A glutamate on an exposed helix, flanked by arginines and followed by a hydrophobic stretch, marks the site examined here on a putative MarR family transcriptional regulator from Chloroflexota. The binder is a 123-residue nanobody (VHH). Structures and effects on binding alike are presumably reasonable estimates from structure prediction, and none is a measurement.

Target sequence: MNASNQTCAQTILDTVPIIIQAIRVEMRRERMHDLSVPQFRTLAYIARHPGCSLSDVAEFIGLTLPSMSVLINGLVVQGLVLRQTSLIDRRRITLTLTEAGSDVYQRARQGTIAWLQRLLEPLSEEERQTIVRAMELLRPIFVAEMLEQKSESVEKESTRT

Starting nanobody: QVQLQESGGGLVQPGGSLRLSCAASGFIDDDDFLNWVRQAPGEGREWVSSINLLSGNTYYADSVKGRFTIARDNVKNTLYLLMDSLKSDDTAVYYCARSEYLARDYERLFESWGQGTQVTVSS

Predicted starting complex, target first:
């Protein structure tokens, strides 16, 4: 077994939960951030993929379609997401952000980034770039894994259209 | 939505050099990746190189490390692949593609493909 591989895995396991908890606490402290983490991630996904389907978001977030539908309905009621029937395929529902939804997402994102910047300020530029490269390496590994697991779950469930 | 168009392919001898270009037009997020991916005759697609548009970090497949260089010209909105020490194994159609993440072997993460440019390395 490669010792650096084991060290990398242990470091991820020990570090990531701390980072997630710190971000959750900070997001709750801000009054403009009445969004749960899944709601924020949903707005972020739709912002990058306007016109995406409910299924696309559910796959990315890691929720069942019924749970994702409930979350999306809440965002629609709040005026943050627009749900429409596709002009190309009328059986397909597409999602976009409203102007209000985009504004809420951007303010929450910017506030969280500003807070992270203050925490990272004592690091050297080289140390910050090391972190950026590490994150760029990690993200696709776990995104691909989550998509693989979700595809297997969907294949095992009966689908009625 | 970004649109990508490759150029610069051709016939070259082993040991030779070639520079590919990929012109990008339309919208692209500043933290997206632009990628070079190749497909040899009768084979699947193989990731070659990537650059993150925000960080500027570059990534290379082991098969091309030290021989190929990916670069971007922000003014011209153009991606380049400088290929040196070319081998017959490098013969392929070369595509540029956009991805949200560093896709590498995760083929489903590549989006927005160009039409490709042929590179042939033949003695």
């Amino acid at each position: 077994m490669n010792a650096s591989n084991q060290t990398c895995a242990q470091t991820i396991l020990d570090t990531v939960p701390i980072i997630i908890q710190a971000i959750r606490v900070e997001m709750r402290r801000e009054r403009m951030h009445d969004l749960s983490v899944p709601q924020f991630r949903t707005l972020a996904y739709i912002a990058r993929h306007p016109g995406c389907s409910l299924s696309d978001v559910a796959e990315f977030i890691g929720l069942t379609l019924p749970s994702m539908s409930v979350l999306i309905n809440g965002l629609v009621v709040q005026g943050l997401v627009l749900r429409q029937t596709s002009l190309i395929d009328r059986r397909r529902i597409t999602l976009t952000l409203t102007e209000a939804g985009s504004d809420v997402y951007q303010r929450a994102r910017q506030g969280t980034i500003a807070w992270l910047q203050r925490l990272l300020e004592p690091l050297s530029e080289e140390e910050r770039q090391t972190i950026v490269r590490a994150m760029e390496l990690l993200r696709p590994i776990f995104v691909a894994e989550m998509l693989e697991q979700k595809s297997e779950s969907v294949e095992k469930e009966s689908t009625r259209t | 939505q970004v649109q990508l168009q490759e150029s610069g392919g051709g016939l070259v001898q082993p040991g030779g050099s070639l520079r590919l270009s990929c012109a990008a037009s339309g919208f692209i997020d500043d933290d997206d990746f632009l990628n070079w991916v190749r497909q040899a005759p009768g084979e699947g697609r193989e990731w070659v190189s990537s650059i993150n548009l925000l960080s500027g970090n570059t990534y290379y497949a082991d098969s091309v490390k030290g021989r190929f260089t990916i670069a971007r010209d922000n003014v011209k909105n153009t991606l380049y692949l400088l290929m040196d020490s070319l081998k017959s194994d490098d013969t392929a159609v070369y595509y540029c593609a956009r991805s949200e993440y560093l896709a590498r072997d995760y083929e489903r993460l590549f989006e927005s493909w160009g039409q490709g440019t042929q590179v042939t390395v033949s003695s």

Residues are numbered sequentially along each chain, not by an antibody scheme. In the starting model, the binder's F33, N52, S55, N57 and Y59 surround that glutamate, target E136. Binder D29, D32 and E100 form salt bridges with target R48, while Y101, Y106 and R108 of CDR3 lie along the target helix from R139 to L147. All mutations are in the binder, and each design is built on and compared with the baseline, the best design so far.

## Design 1: position 108

With R to L at position 108, predicted binding is far worse. This CDR3 arginine rests against target L147, and although leucine might seem a natural partner there, the variant cannot be placed reliably on the target. Arginine's length or charge may matter beyond that contact. The start remains the baseline.

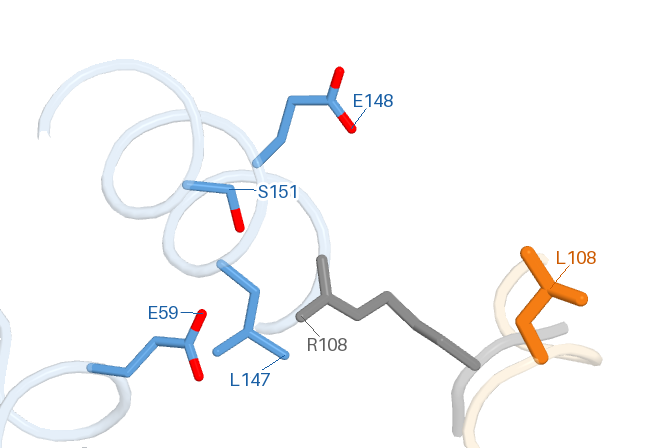
R to L at position 108, overlaid on the earlier pose, with the old side chain gray, the new one orange and target E59, L147, E148 and S151 blue. Throughout, dashed lines are the polar contacts of just the one model drawn; only those that persist from model to model count as bonds in the text.

## Design 2: position 101

The model estimates that Y to R at position 101 greatly diminishes binding. The CDR3 tyrosine lies across target R139, P140 and V143, whereas the variant has no dependable pose. Losing the ring and bringing a positive charge near R139 are both plausible causes. Tyrosine stays.

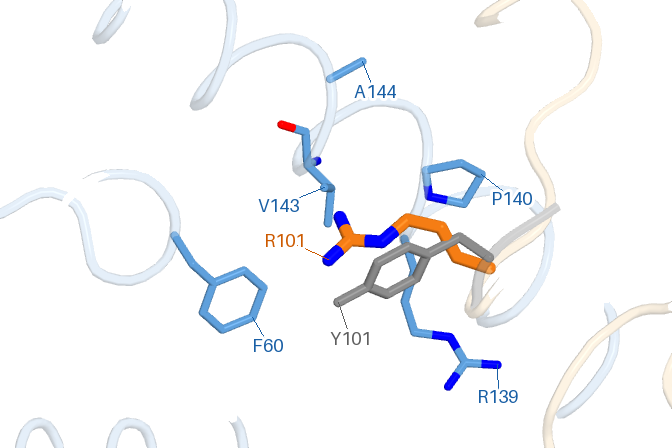
Y to R at position 101, overlaid on the earlier pose near target R139, P140 and V143.

## Design 3: positions 102 and 108

The binder is changed by L to V at position 102 and R to Q at position 108, and a large predicted impairment follows. In the baseline, binder L102 grazes target E136, L137 and P140, and R108 meets target L147. The variant's placement is uncertain, so the effects of a shorter side chain and a lost charge cannot be read from it. Neither mutation is kept.

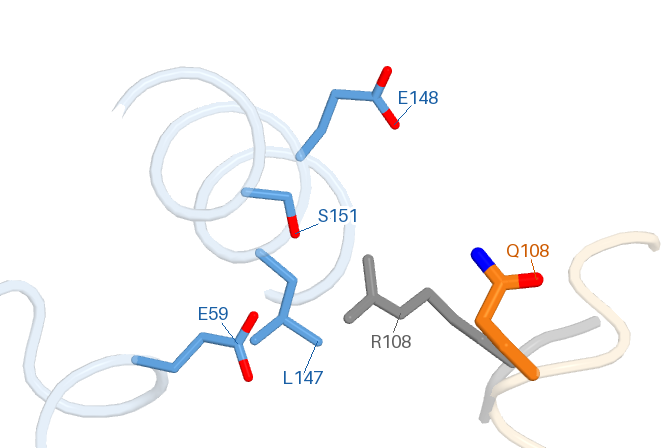
R to Q at position 108, overlaid on the earlier pose near target L147 and E148.

## Design 4: position 106

The binder bearing Y to V at position 106 is expected to engage the target about as tightly as the baseline does. The smaller valine gives up tyrosine's packing against target P140, I141 and A144, while binder R108 gains a hydrogen bond to the backbone of A144, which may compensate. The baseline is unchanged.

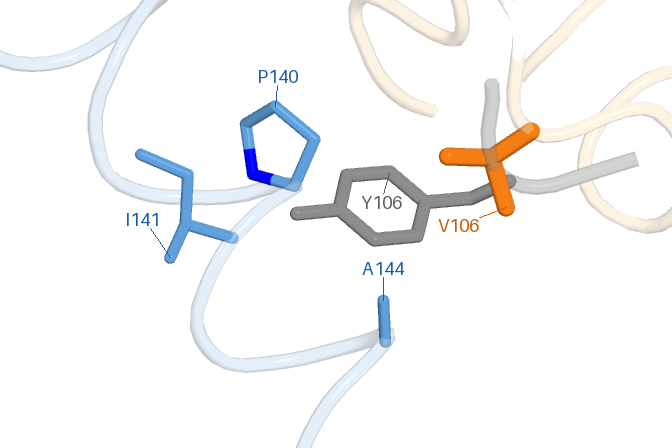
Y to V at position 106, beside target P140, I141 and A144.

## Design 5: position 106

The Y to M mutation at position 106 helps predicted binding. Of tyrosine's target partners, the flexible methionine retains only P140, and binder N57 loses its hydrogen bond to target R133. These contacts do not explain the gain. This design becomes the baseline.

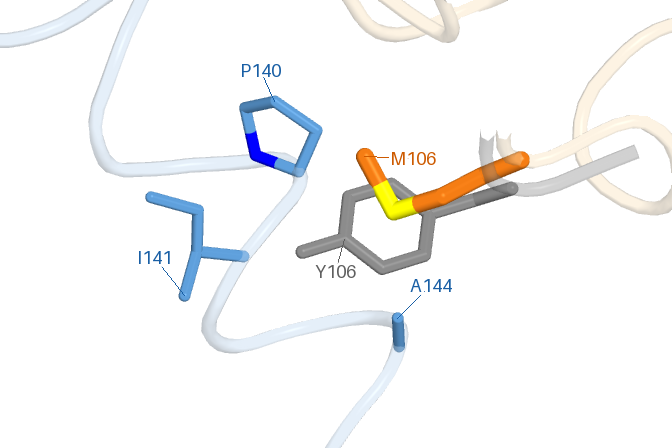
Y to M at position 106, beside target P140, I141 and A144.

## Design 6: positions 52 and 100

Under N to S at position 52 and E to S at position 100, modelled binding is better. In CDR2, S52 hydrogen-bonds to target E136, where asparagine only packed. In CDR3, S100 merely brushes target R48, giving up glutamate's packing and salt bridge there and its hydrogen bond to target H49. Binder M106 also reaches target A144, and binder D31 loses a salt bridge with target R139.

A small hydroxyl group may suit the closely surrounded E136, but neither mutation is tested alone. Both enter the baseline.

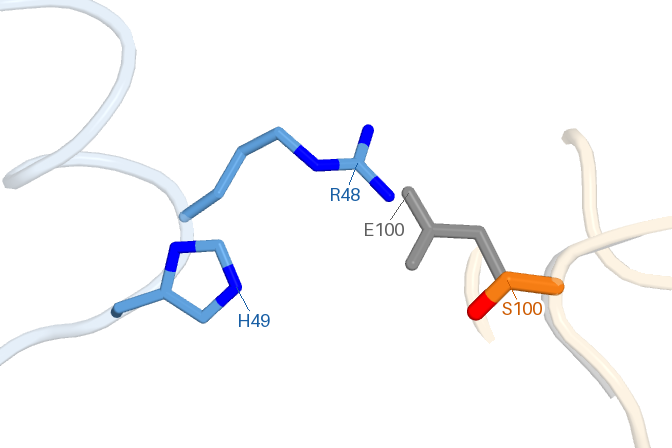
E to S at position 100, beside target R48 and H49.

## Design 7: position 106

The model estimates that M to Y at position 106 leaves binding about the same. The restored ring adds target I141 to methionine's contacts with P140 and A144, so broader coverage here does not by itself appear to help. The baseline keeps methionine.

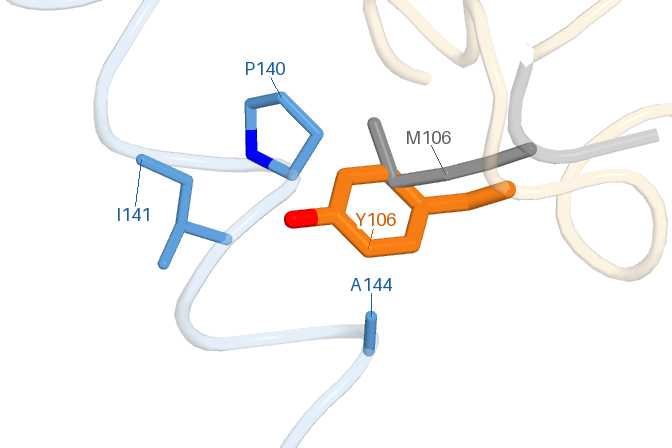
M to Y at position 106, beside target P140, I141 and A144.

## Design 8: position 108

The binder receives R to Y at position 108, and the computed result is severe impairment. Arginine only skims target A144, L147 and E148, and tyrosine skims A144 and L147. Elsewhere, binder D31 loses its salt bridge with target R48, and binder M106 and L109 lose packing against target A144 and P140, respectively, although binder T58 gains a backbone hydrogen bond to target R133. Such scattered changes suggest that arginine helps position CDR3, and it is retained.

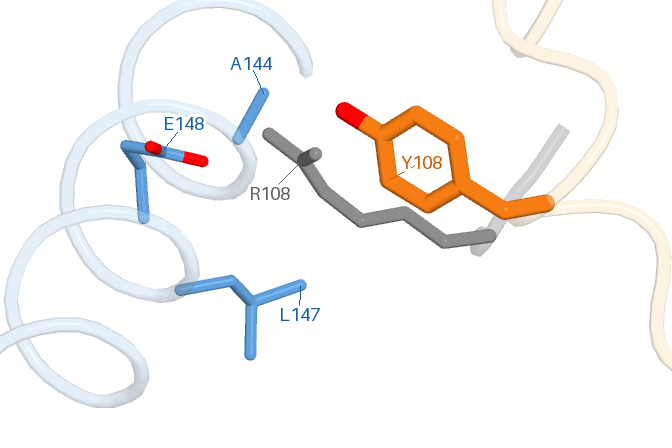
R to Y at position 108, beside target A144, L147 and E148.

## Design 9: positions 55 and 108

The binder bearing S to R at position 55 and R to H at position 108 is predicted to engage far less tightly than the baseline. Beforehand, S55 hydrogen-bonds to target E136 and R108 lightly touches the helix around target L147; afterwards, no convincing complex emerges. Crowding at E136 or the loss of R108 could be responsible. Both mutations are dropped.

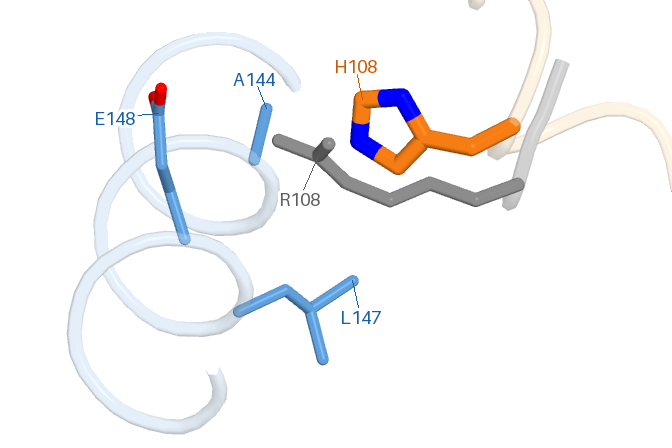
R to H at position 108, beside target A144, L147 and E148.

## Design 10: positions 52 and 57

Combining S to N at position 52 with N to Y at position 57 badly hurts predicted binding. Both baseline residues hydrogen-bond to target E136, and N57 also leans on target R133. The variant has no reliable pose. Since earlier designs accommodate N52, the bulky tyrosine is the likelier cause, though it is not isolated. The baseline stands.

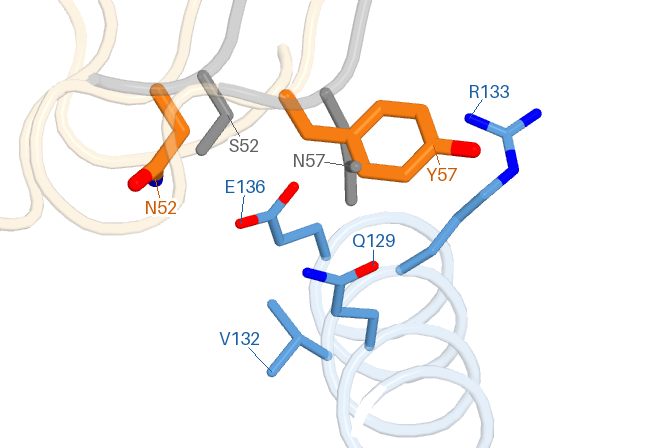
S to N at position 52 and N to Y at position 57, near target R133 and E136.

## Design 11: positions 55 and 101

With S to M at position 55 and Y to L at position 101, computed binding is far worse. The mutations remove a hydroxyl that bonds to target E136 and a ring that covers target R139, P140 and V143. Either loss could explain why the model cannot seat this variant confidently, and neither mutation is carried forward.

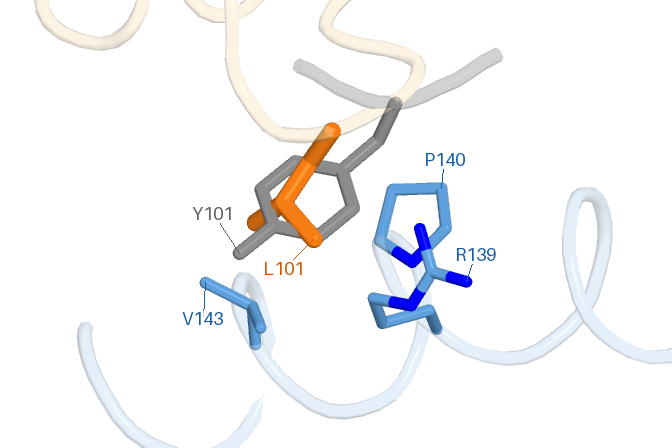
Y to L at position 101, beside target R139, P140 and V143.

## Design 12: positions 29 and 106

The model estimates that D to F at position 29 with M to Y at position 106 boosts binding. In CDR1, D29 has only a glancing contact with target R48 in this baseline, whereas F29 packs against it, as aromatic rings often do with arginine. Y106 regains target I141. Binder S100 now hydrogen-bonds to R48, although binder R98 brings a like charge close to it.

Because the mutation at 106 alone is about neutral in design 7, the gain probably depends on F29. This design becomes the baseline.

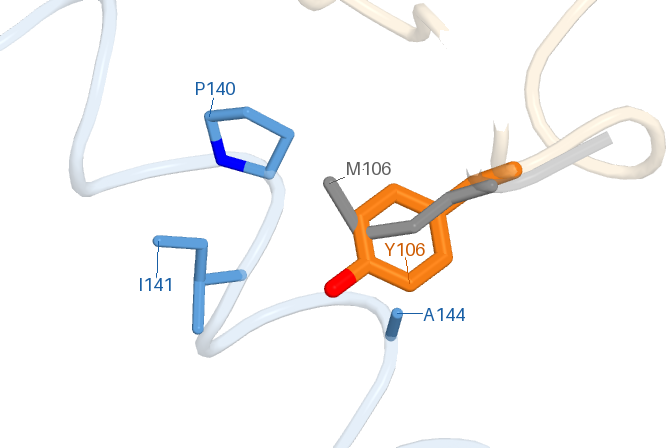
M to Y at position 106, beside target P140, I141 and A144.

## Design 13: position 33

The binder is changed by F to N at position 33, and predicted binding falls sharply. The CDR1 phenylalanine sits against target E136, while asparagine makes no lasting target contact. The ring may shield and support the hydrogen bonds around the glutamate. Phenylalanine stays.

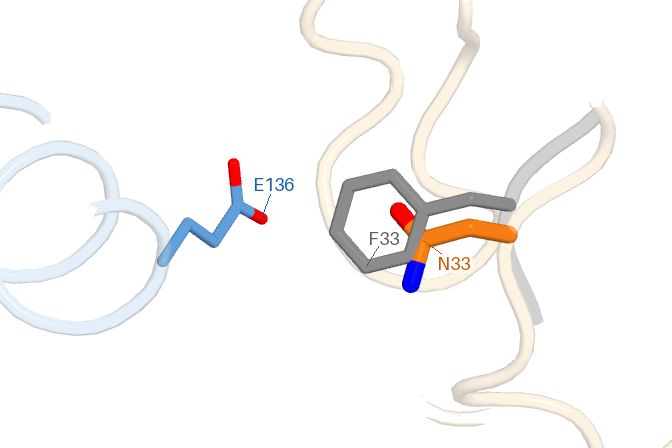
F to N at position 33, beside target E136.

## Design 14: position 33

The binder bearing F to D at position 33 is expected to engage far less tightly than the baseline. No trustworthy pose is found. Aspartate removes the ring from target E136, as asparagine does, and probably adds charge repulsion. The mutation is discarded.

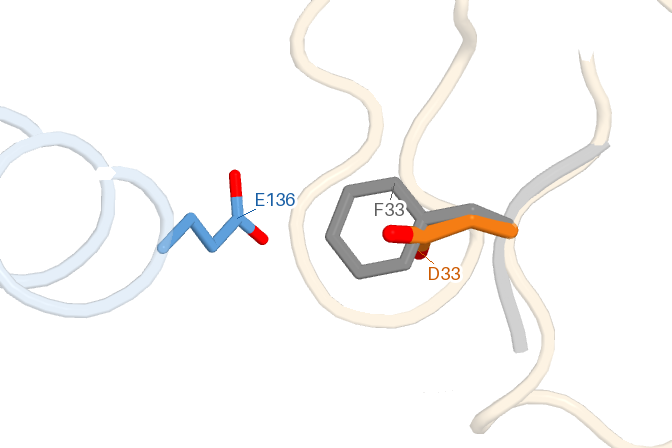
F to D at position 33, overlaid on the earlier pose near target E136.

## Design 15: positions 58 and 102

Pairing T to A at position 58 with L to I at position 102 greatly hurts modelled binding. Binder residue 58 only grazes target R133 in either form. L102 now packs against target L137, but isoleucine loses that contact and merely brushes target E136 and P140. Branching nearer the backbone may spoil the fit, though a role for position 58 is not excluded. Neither mutation is kept.

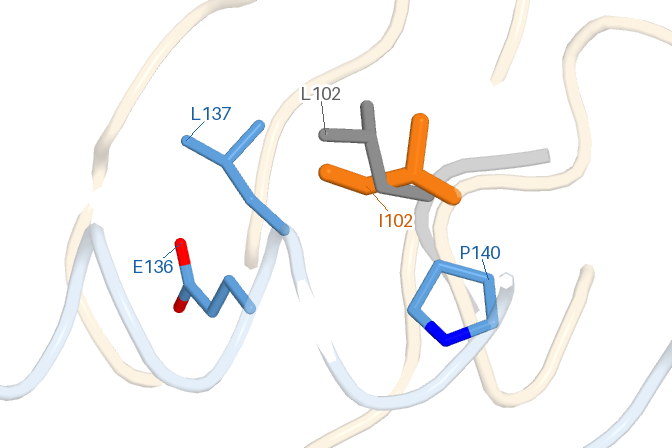
L to I at position 102, beside target E136, L137 and P140.

## Design 16: position 57

Under N to A at position 57, predicted binding is worse. Asparagine lies against target R133 and hydrogen-bonds to target E136, while alanine scarcely reaches either. The missing amide is the likely cause, and the baseline keeps N57.

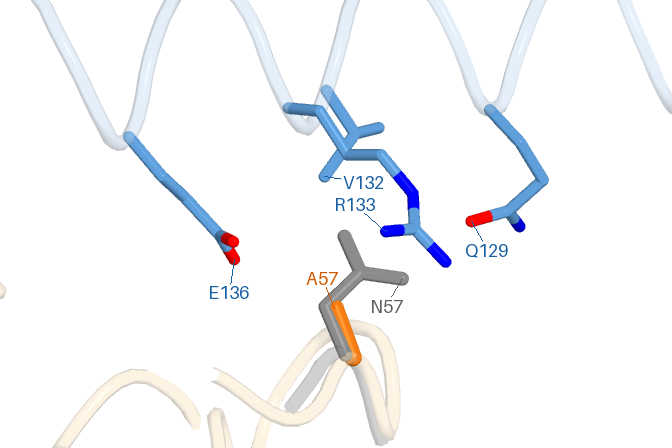
N to A at position 57, near target R133 and E136.

## Design 17: positions 52 and 101

The binder receives S to R at position 52 and Y to S at position 101, and a large computed impairment follows. R52 replaces serine's hydrogen bond to target E136 with packing and a salt bridge, but approaches the like-charged target R139. S101 still meets target R139 and P140 but loses V143.

Binder D31 shifts its salt bridge from target R48 to R139, and binder S100 loses its bond to R48. New contacts from binder N57 to target R133 and from binder L109 to target V143 apparently do not compensate. The two mutations cannot be separated, and both are dropped.

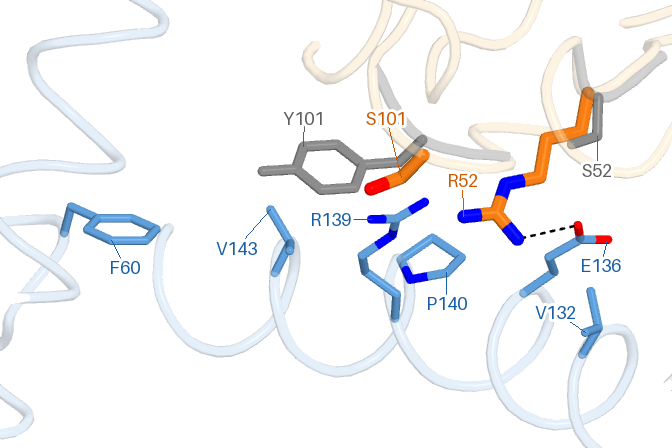
S to R at position 52 and Y to S at position 101, near target E136, R139, P140 and V143.

## The resulting design

Design 12 is the best overall and is predicted to bind far better than the start, with moderate confidence in its interface. Its net mutations are D to F at position 29, N to S at position 52 and E to S at position 100.

Final nanobody: QVQLQESGGGLVQPGGSLRLSCAASGFIFDDDFLNWVRQAPGEGREWVSSISLLSGNTYYADSVKGRFTIARDNVKNTLYLLMDSLKSDDTAVYYCARSSYLARDYERLFESWGQGTQVTVSS

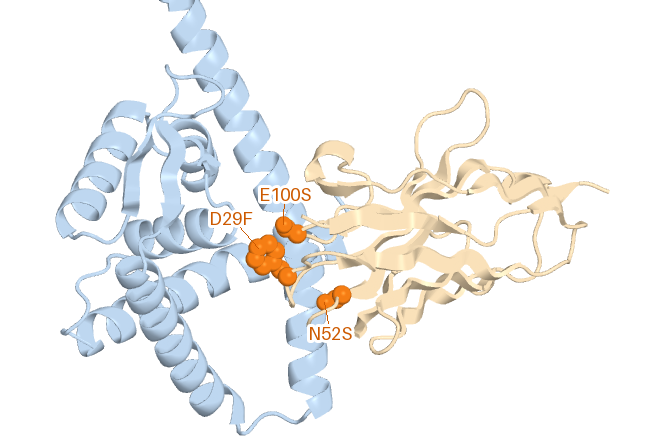
The final complex, with the target pale blue, the binder pale orange and the side chains that differ from the start as orange spheres.

Around target E136, the predictions favor compact hydrogen-bond donors at binder S52, S55 and N57, alongside the aromatic F33 and Y59. At target R48, they favor an aromatic ring at binder position 29, accompanied by acidic D31 and D32 and a small polar S100. Along the target helix from L137 to L147, they favor the binder's Y101, L102 and R108, the last mattering more than its modest contacts suggest. Position 106 is tolerant, accepting tyrosine, methionine or valine.

The predictions argue against small polar or acidic residues at position 33, shortening N57, and replacing Y101 or R108. On the weaker evidence of paired mutations, they also disfavor bulky side chains at positions 52, 55 and 57 and beta-branched ones at position 102.